# A nanobody against a MaoC family dehydratase

The target, a MaoC family dehydratase from Thermotogota: MDFSDIGIGMINRQTFFVSEERVRAFAELTGDMNPVHLDEEFAKSTQFGRRIAHGMLVSSFISKVLGRDFPGDGTIYVAQKVRFRRPVFIGDTVVVEVEVTEKNEEKRRLILRTDVINESGEKVIIGEAEVMKP

The starting nanobody (VHH): ELQLVESGGGLVQAGGSLTVSCAASGRLEDALEVGWSRQAPGKERELVAGIFTSGEIYYADTVKGRFTISRDNAKNTLYLQMNSLKPEDTAMYYCAALVAGRSGPLVKYWGQGTQVTVSG

The predicted pose of the binder on its target:
């Protein structure tokens, strides 16, 4: 998608399944072996009561959406802010929702709202990205 | 409103194969998620296979290697091909689609289900 085709208010949504395999792979890749993500008995004693996905794994889905779906290939990430609002459990489906809120024609930059939403419609991550589309 | 109608269920012997289908009244390609779930008597509904807009296809561990989900966008039909069936696969099989309105909320639509019974 060319930069000229992108307008303020455009929205893109993509779904991701938060599988146990995905959580274990992220832990191994990054070294983030916090037992709240991997050890069901440990997670039982926490305020969550069950294992939760890494917040950064779930946040990483935003990067895939921006880089491959909308604005898509060639997009350069400049900045990302995220705030974790609710836990994401293993077996959850999440929706990454991105919306163009600002467009700078001269610098070819976009500001996007980048939220992650569970199937109940609750925001699990709220965020904002700045990208450049050369 | 999206309508989903499952068909193709029935009685099959253990080790056999069966394909169930789900016809949709709208474009399945536009759904954010489509999938098959099943519910055995006295048990909770569980996701068996799903197609996500991320490009991911998911299978539950209990069916991996035996079941194949596919979608025919031209026919607006979702399929689940079930091979090497076991008695524990006996369940009501439901088709589901997650849809977002243009500016409306996320809605998950379910079919009425089709019964699969594996004997032996």
């Amino acid at each position: 998608m060319d930069f000229s085709d992108i307008g303020i208010g455009m929205i893109n949504r993509q779904t991701f399944f938060v599988s146990e395999e995905r959580v274990r792979a992220f832990a191994e890749l990054t070294g983030d072996m916090n037992p709240v993500h991997l050890d069901e008995e440990f997670a039982k004693s926490t305020q969550f009561g069950r294992r939760i996905a890494h917040g950064m794994l779930v946040s990483s889905f935003i990067s895939k959406v921006l880089g491959r779906d909308f604005p898509g290939d060639g997009t350069i990430y400049v900045a990302q802010k995220v705030r974790f609002r609710r836990p994401v459990f293993i077996g959850d489906t999440v929706v990454v929702e991105v919306e163009v809120t600002e467009k700078n024609e001269e610098k070819r930059r976009l500001i996007l709202r980048t939220d992650v939403i569970n199937e109940s419609g609750e925001k699990v991550i709220i965020g904002e990205a700045e990208v450049m589309k050369p | 409103e999206l309508q989903l109608v499952e068909s193709g269920g029935g009685l099959v012997q253990a080790g056999g194969s069966l394909t169930v289908s789900c016809a949709a009244s709208g474009r399945l390609e536009d759904a954010l998620e489509v999938g098959w779930s099943r519910q055995a008597p006295g048990k909770e509904r569980e996701l068996v296979a799903g197609i996500f807009t991320s490009g991911e296809i998911y299978y539950a561990d209990t069916v991996k290697g035996r079941f194949t989900i596919s979608r025919d966008n031209a026919k607006n039909t979702l399929y689940l091909q079930m091979n090497s069936l076991k008695p524990e696969d006996t369940a009501m099989y439901y088709c589901a689609a997650l849809v977002a309105g243009r500016s409306g909320p996320l809605v998950k639509y379910w079919g009425q289900g089709t019964q699969v019974t594996v004997s032996g």

The site centred on the target strand from Arg13 to Phe17, with Thr93 and Val95 alongside and the charged Glu21, Arg22, Lys64 and Glu119 around it. The nanobody's CDR2 hydrogen-bonded to the strand and set aromatic rings against Phe17, while CDR1 met Arg13 and Thr15, and CDR3 reached Arg13, Val95 and Glu119. Numbering runs sequentially along each chain, with no antibody scheme.

All structures and outcomes were computed predictions of the interface, untested by experiment. Each mutant was built on, and compared with, the best design so far, called the template.

## CDR3 and the central strand

The first mutant combined p.Gly101Met, p.Leu106Trp and p.Lys108Arg in CDR3, and scored below the template. Binder Leu106 had rested on target Val95, Lys108 had paired with target Glu119, and Gly101 had grazed target Arg13. The mutant could not be placed reliably. Tryptophan may have been too bulky for the leucine's place, but the three effects could not be separated.

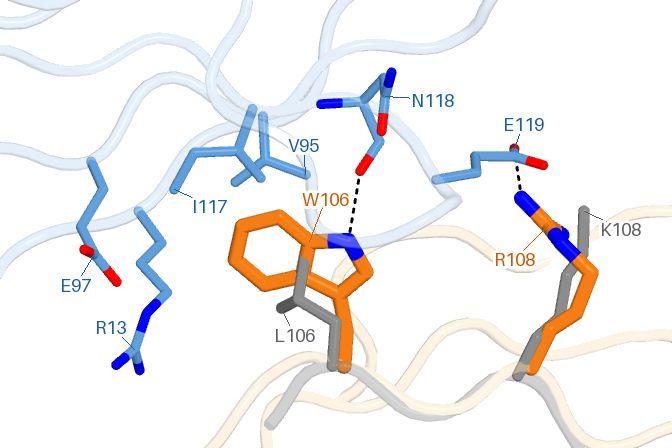
Mutations p.Leu106Trp and p.Lys108Arg near target Val95, Ile117 and Glu119, with old side chains gray, new ones orange and target residues blue. Throughout, dashed lines are the polar contacts of just the one model drawn; only those that persist from model to model count as bonds in the text.

Making p.Leu32Gln in CDR1 with p.Thr53Asn and p.Ser54Phe in CDR2 brought a large predicted loss. In the template all three positions had hydrogen-bonded to target Thr15, and they lay against target Arg13, Gln14 and Phe16, respectively. No convincing binding mode remained, perhaps because so much of the hold on the strand changed at once.

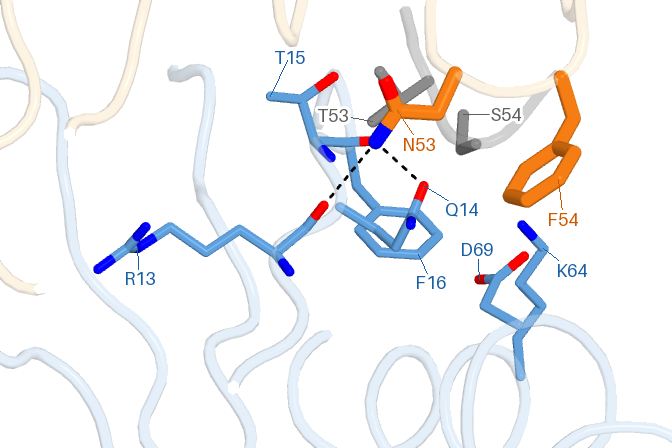
Mutations p.Thr53Asn and p.Ser54Phe beside target Gln14, Thr15, Phe16 and Lys64.

The set p.Thr53Ser, p.Ala100Val and p.Arg102Ser scored above the template and replaced it. Binder Ser53 kept the threonine's hydrogen bonds to target Gln14 and Thr15, so the methyl group appeared dispensable. Val100 lay against target Arg13 as alanine had, offering more nonpolar surface. Ser102 gave up a glancing contact with that arginine, possibly easing repulsion between positive charges. Elsewhere, binder Asp61 no longer sat near the like-charged target Glu21. Any of these could have contributed.

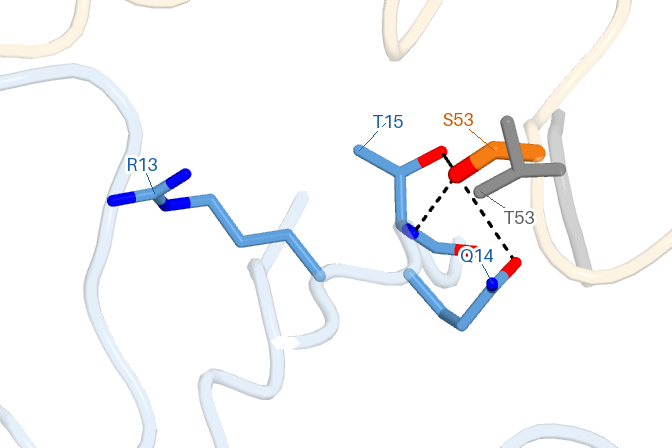
Mutation p.Thr53Ser with target Arg13, Gln14 and Thr15.

## CDR1 near target Glu119

On its own, p.Glu33Tyr gave a predicted gain and was carried forward. The binder's glutamate had been close to target Glu119, whereas the neutral tyrosine only brushed target Thr15. With so little new contact, relief of charge repulsion seemed the likeliest explanation.

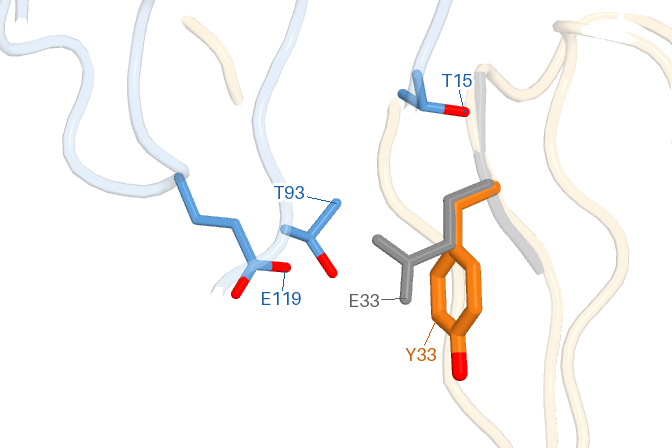
Mutation p.Glu33Tyr with target Thr15, Thr93 and Glu119.

## CDR2 along the strand

The CDR2 mutations p.Ser54Met, p.Glu56Asp and p.Tyr58Phe were together predicted to be very damaging. Binder Ser54 had sat against target Phe16 with its hydroxyl bonded to the backbone of target Thr15. Glu56 had formed a salt bridge with target Arg22, and Tyr58 had leaned on target Phe17. The mutant had no dependable pose. Since the acid and the ring were conserved, the longer, hydroxyl-free methionine was the natural suspect, though it was not tested alone.

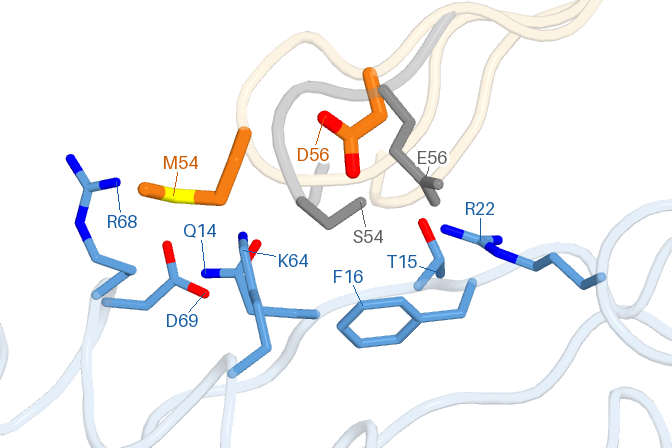
Mutations p.Ser54Met and p.Glu56Asp, overlaid on the template's pose, with target Thr15, Phe16, Arg22 and Lys64.

A mutant carrying p.Ser53Lys, p.Ser54Val and p.Leu98Val scored far below the template. Both serines had hydrogen-bonded to the target strand, while Leu98 in CDR3 had only skimmed target Thr15, Val95 and Glu119. Neither lysine nor valine has a hydroxyl, and both need more room than serine, which may explain why no credible complex emerged.

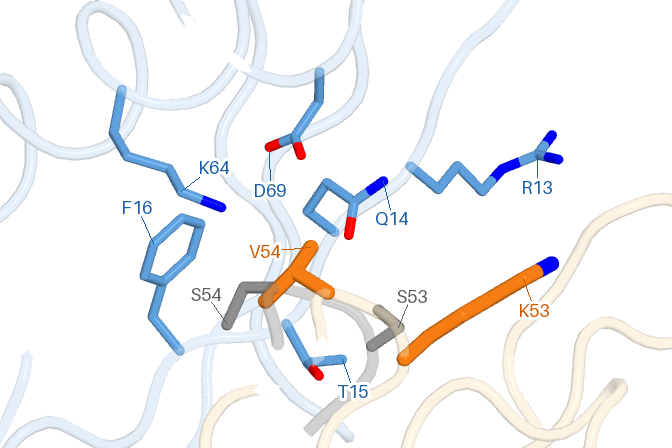
Mutations p.Ser53Lys and p.Ser54Val, placed on the template's pose, beside target Gln14, Thr15 and Phe16.

The single mutation p.Ser54Asp was expected to hurt. Aspartate gained a salt bridge with target Lys64, but also came near the negative target Asp69. The serine's bond to the Thr15 backbone, its packing on Phe16 and its main-chain bonds to target Gln14 and Lys64 all disappeared. Apparently a new ion pair could not repay those costs, even with binder Ser53 now resting on target Gln14.

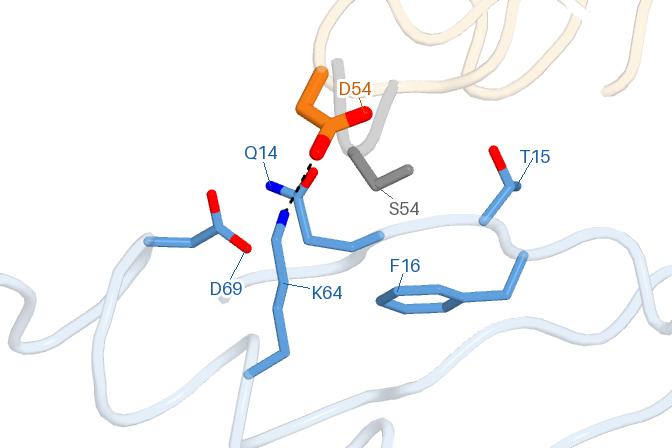
Mutation p.Ser54Asp among target Thr15, Phe16, Lys64 and Asp69.

Combining p.Ser54Thr, p.Glu56Asp and p.Tyr58Phe produced a large predicted loss. Each exchange preserved the kind of chemistry that had met target Thr15, Arg22 or Phe17, yet the nanobody could no longer be positioned with confidence. Threonine's extra methyl might have crowded the strand, although a cost from the shorter acid or the missing tyrosine hydroxyl could not be excluded.

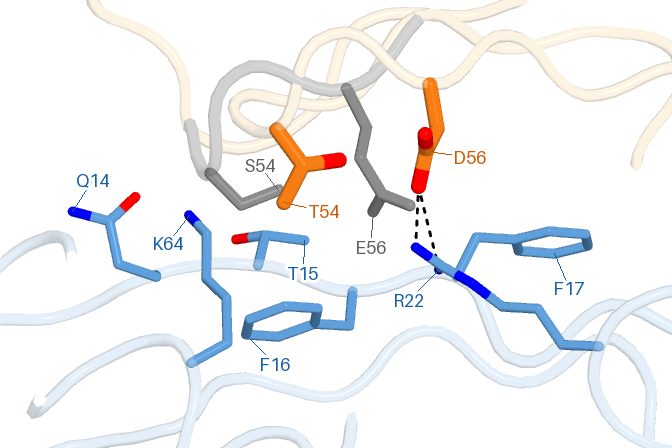
Mutations p.Ser54Thr and p.Glu56Asp with target Thr15, Phe16, Phe17 and Arg22.

## Around target Val95 and Arg13

Together, p.Leu32Ile, p.Tyr58Arg and p.Leu106Phe were expected to hurt badly. The original residues had packed against target Arg13, Phe17 and Val95, respectively. The mutations moved a branch next to the backbone, traded a ring for a charge and enlarged a leucine. With no trustworthy pose, the loss could not be traced to one contact.

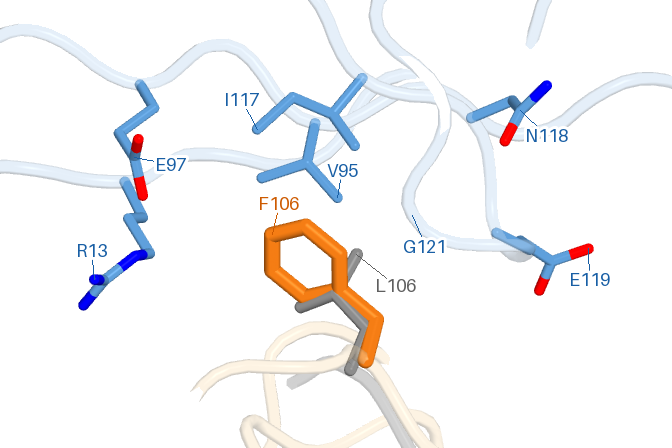
Mutation p.Leu106Phe, superposed on the template's pose, near target Val95, Ile117 and Glu119.

The mutant with p.Leu32Ile, p.Leu98Tyr and p.Leu106Phe scored far below the template. Binder Tyr58 was intact this time, but the pose was again uncertain. The two shared mutations suggested that leucine's shape mattered against target Arg13 or Val95, beyond simple hydrophobicity. A tyrosine at the lightly contacting position 98 could also have been too large.

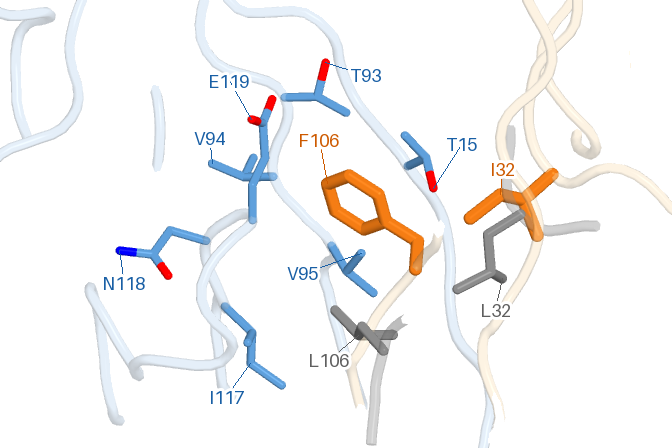
Mutations p.Leu106Phe and p.Leu32Ile with target Thr15, Thr93, Val95 and Ile117.

Taken alone, p.Val100Ile was predicted to be damaging. Isoleucine lay against target Arg13 just as valine had, so the contacts did not explain the cost of the extra carbon.

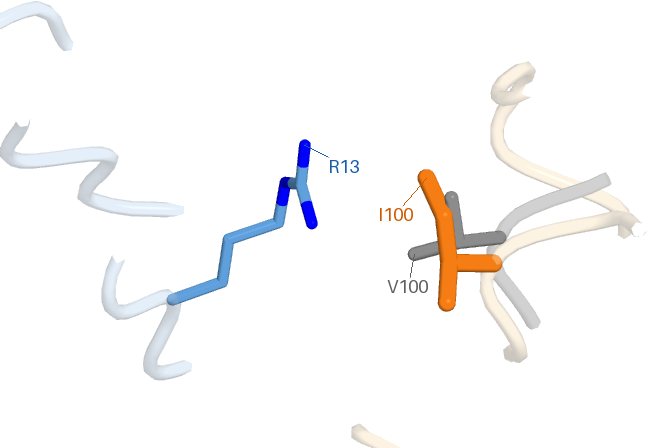
Mutation p.Val100Ile beside target Arg13.

## The strand and its charged rim

Introducing p.Ser54Thr, p.Glu56Met and p.Leu98Asn led to a large predicted loss. Methionine could not reproduce the salt bridge to target Arg22, threonine again added a branch beside the strand, and asparagine put a polar group where leucine had grazed target Val95. All were plausible causes, but there was no reliable complex to distinguish them.

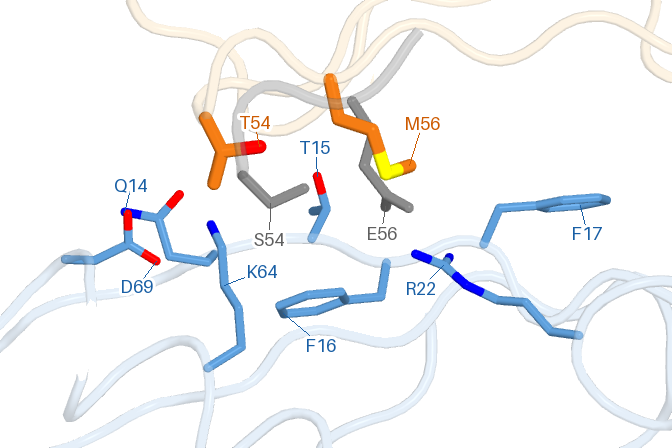
Mutations p.Ser54Thr and p.Glu56Met, overlaid on the template's pose, with target Thr15, Phe16 and Arg22.

The trio p.Phe52Trp, p.Leu106Lys and p.Lys108Asn was predicted to be severely damaging. Binder Phe52 had nestled among target Thr15, Phe16, Phe17 and Thr93, where a larger ring might not fit. The other mutations put a charge at the position facing target Val95 and removed the one paired with target Glu119. The mutant's placement was unresolved, leaving each contribution uncertain.

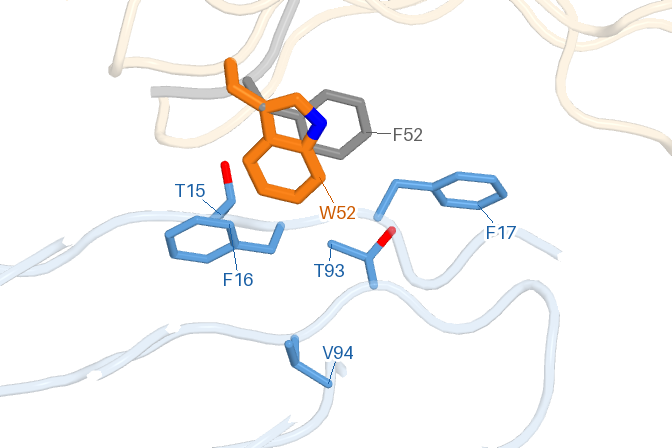
Mutation p.Phe52Trp, set on the template's pose, among target Thr15, Phe16, Phe17 and Thr93.

The combination of p.Tyr33Ala, p.Glu56Asp and p.Gly101Leu was predicted to be advantageous and became the template. Binder Ala33 stayed neutral and settled against target Thr15, which tyrosine had only brushed. Asp56 kept the salt bridge to target Arg22, suggesting that the shorter acid had not driven the earlier losses. Leu101 made no consistent target contact, and binder Lys108 lost its packing against target Glu119 while keeping the ion pair. Closer packing at position 33 may have helped, but no mutation was isolated.

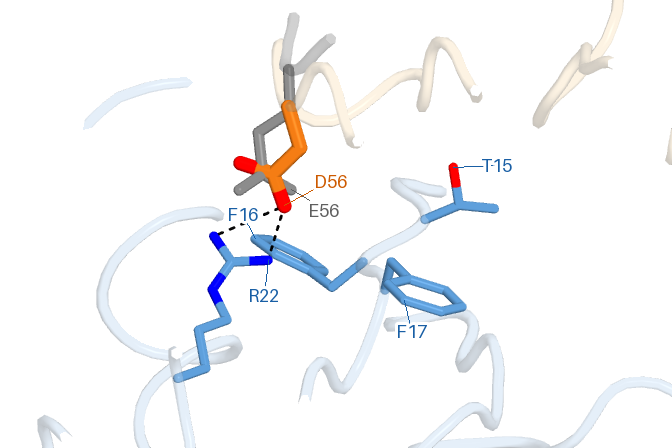
Mutation p.Glu56Asp with target Phe16, Phe17 and Arg22.

By itself, p.Ser53Tyr scored far below the template. The serine had hydrogen-bonded to target Gln14 and Thr15, and the mutant gave no convincing pose. Tyrosine carries its hydroxyl at the end of a bulky ring, so it probably could not make the close approach open to serine and threonine.

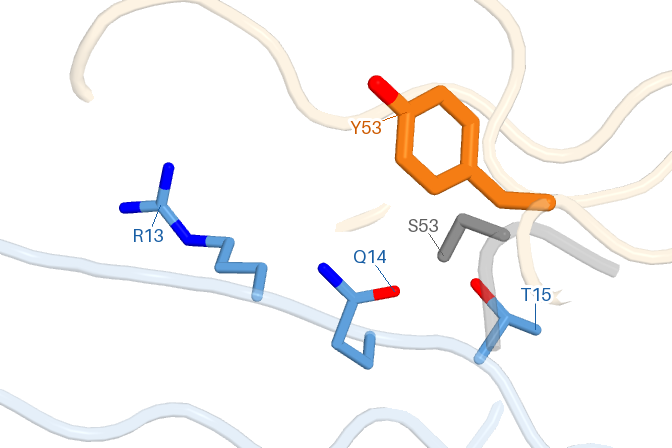
Mutation p.Ser53Tyr beside target Arg13, Gln14 and Thr15.

## The whole interface

The best design overall: ELQLVESGGGLVQAGGSLTVSCAASGRLEDALAVGWSRQAPGKERELVAGIFSSGDIYYADTVKGRFTISRDNAKNTLYLQMNSLKPEDTAMYYCAALVVLSSGPLVKYWGQGTQVTVSG

Relative to the start, it carried p.Glu33Ala, p.Thr53Ser, p.Glu56Asp, p.Ala100Val, p.Gly101Leu and p.Arg102Ser. It scored far above the starting nanobody, although its interface was predicted with only moderate confidence.

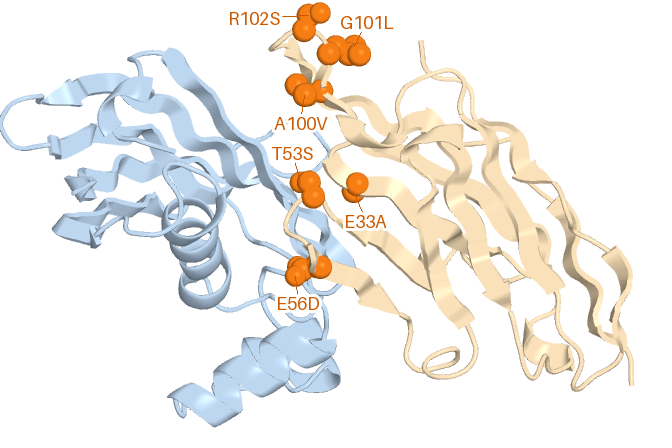
The final complex, with the target pale blue, the binder pale orange and side chains that differ from the start as orange spheres.

The predictions favored small hydroxyl side chains against the target strand, with serine at binder positions 53 and 54 hydrogen-bonding to Thr15. Around them, the best design kept Phe52, Tyr58 and framework Leu47 on target Phe17, Leu32 across target Arg13, Thr15 and Val95, and Leu106 on target Val95. Position 33 did better uncharged, and valine suited position 100 better than isoleucine. At the rim, an acid at binder position 56 faced target Arg22, while binder Lys64 and Lys108 faced target Glu21 and Glu119.

The predictions argued against an acid at binder position 33 or 54, bulk at 53, and trading the strand's hydrogen bonds for a salt bridge. Less firmly, because the mutations came in groups, they also disfavored larger side chains at 52, 54 and 106, and replacing the leucines at 32 and 98.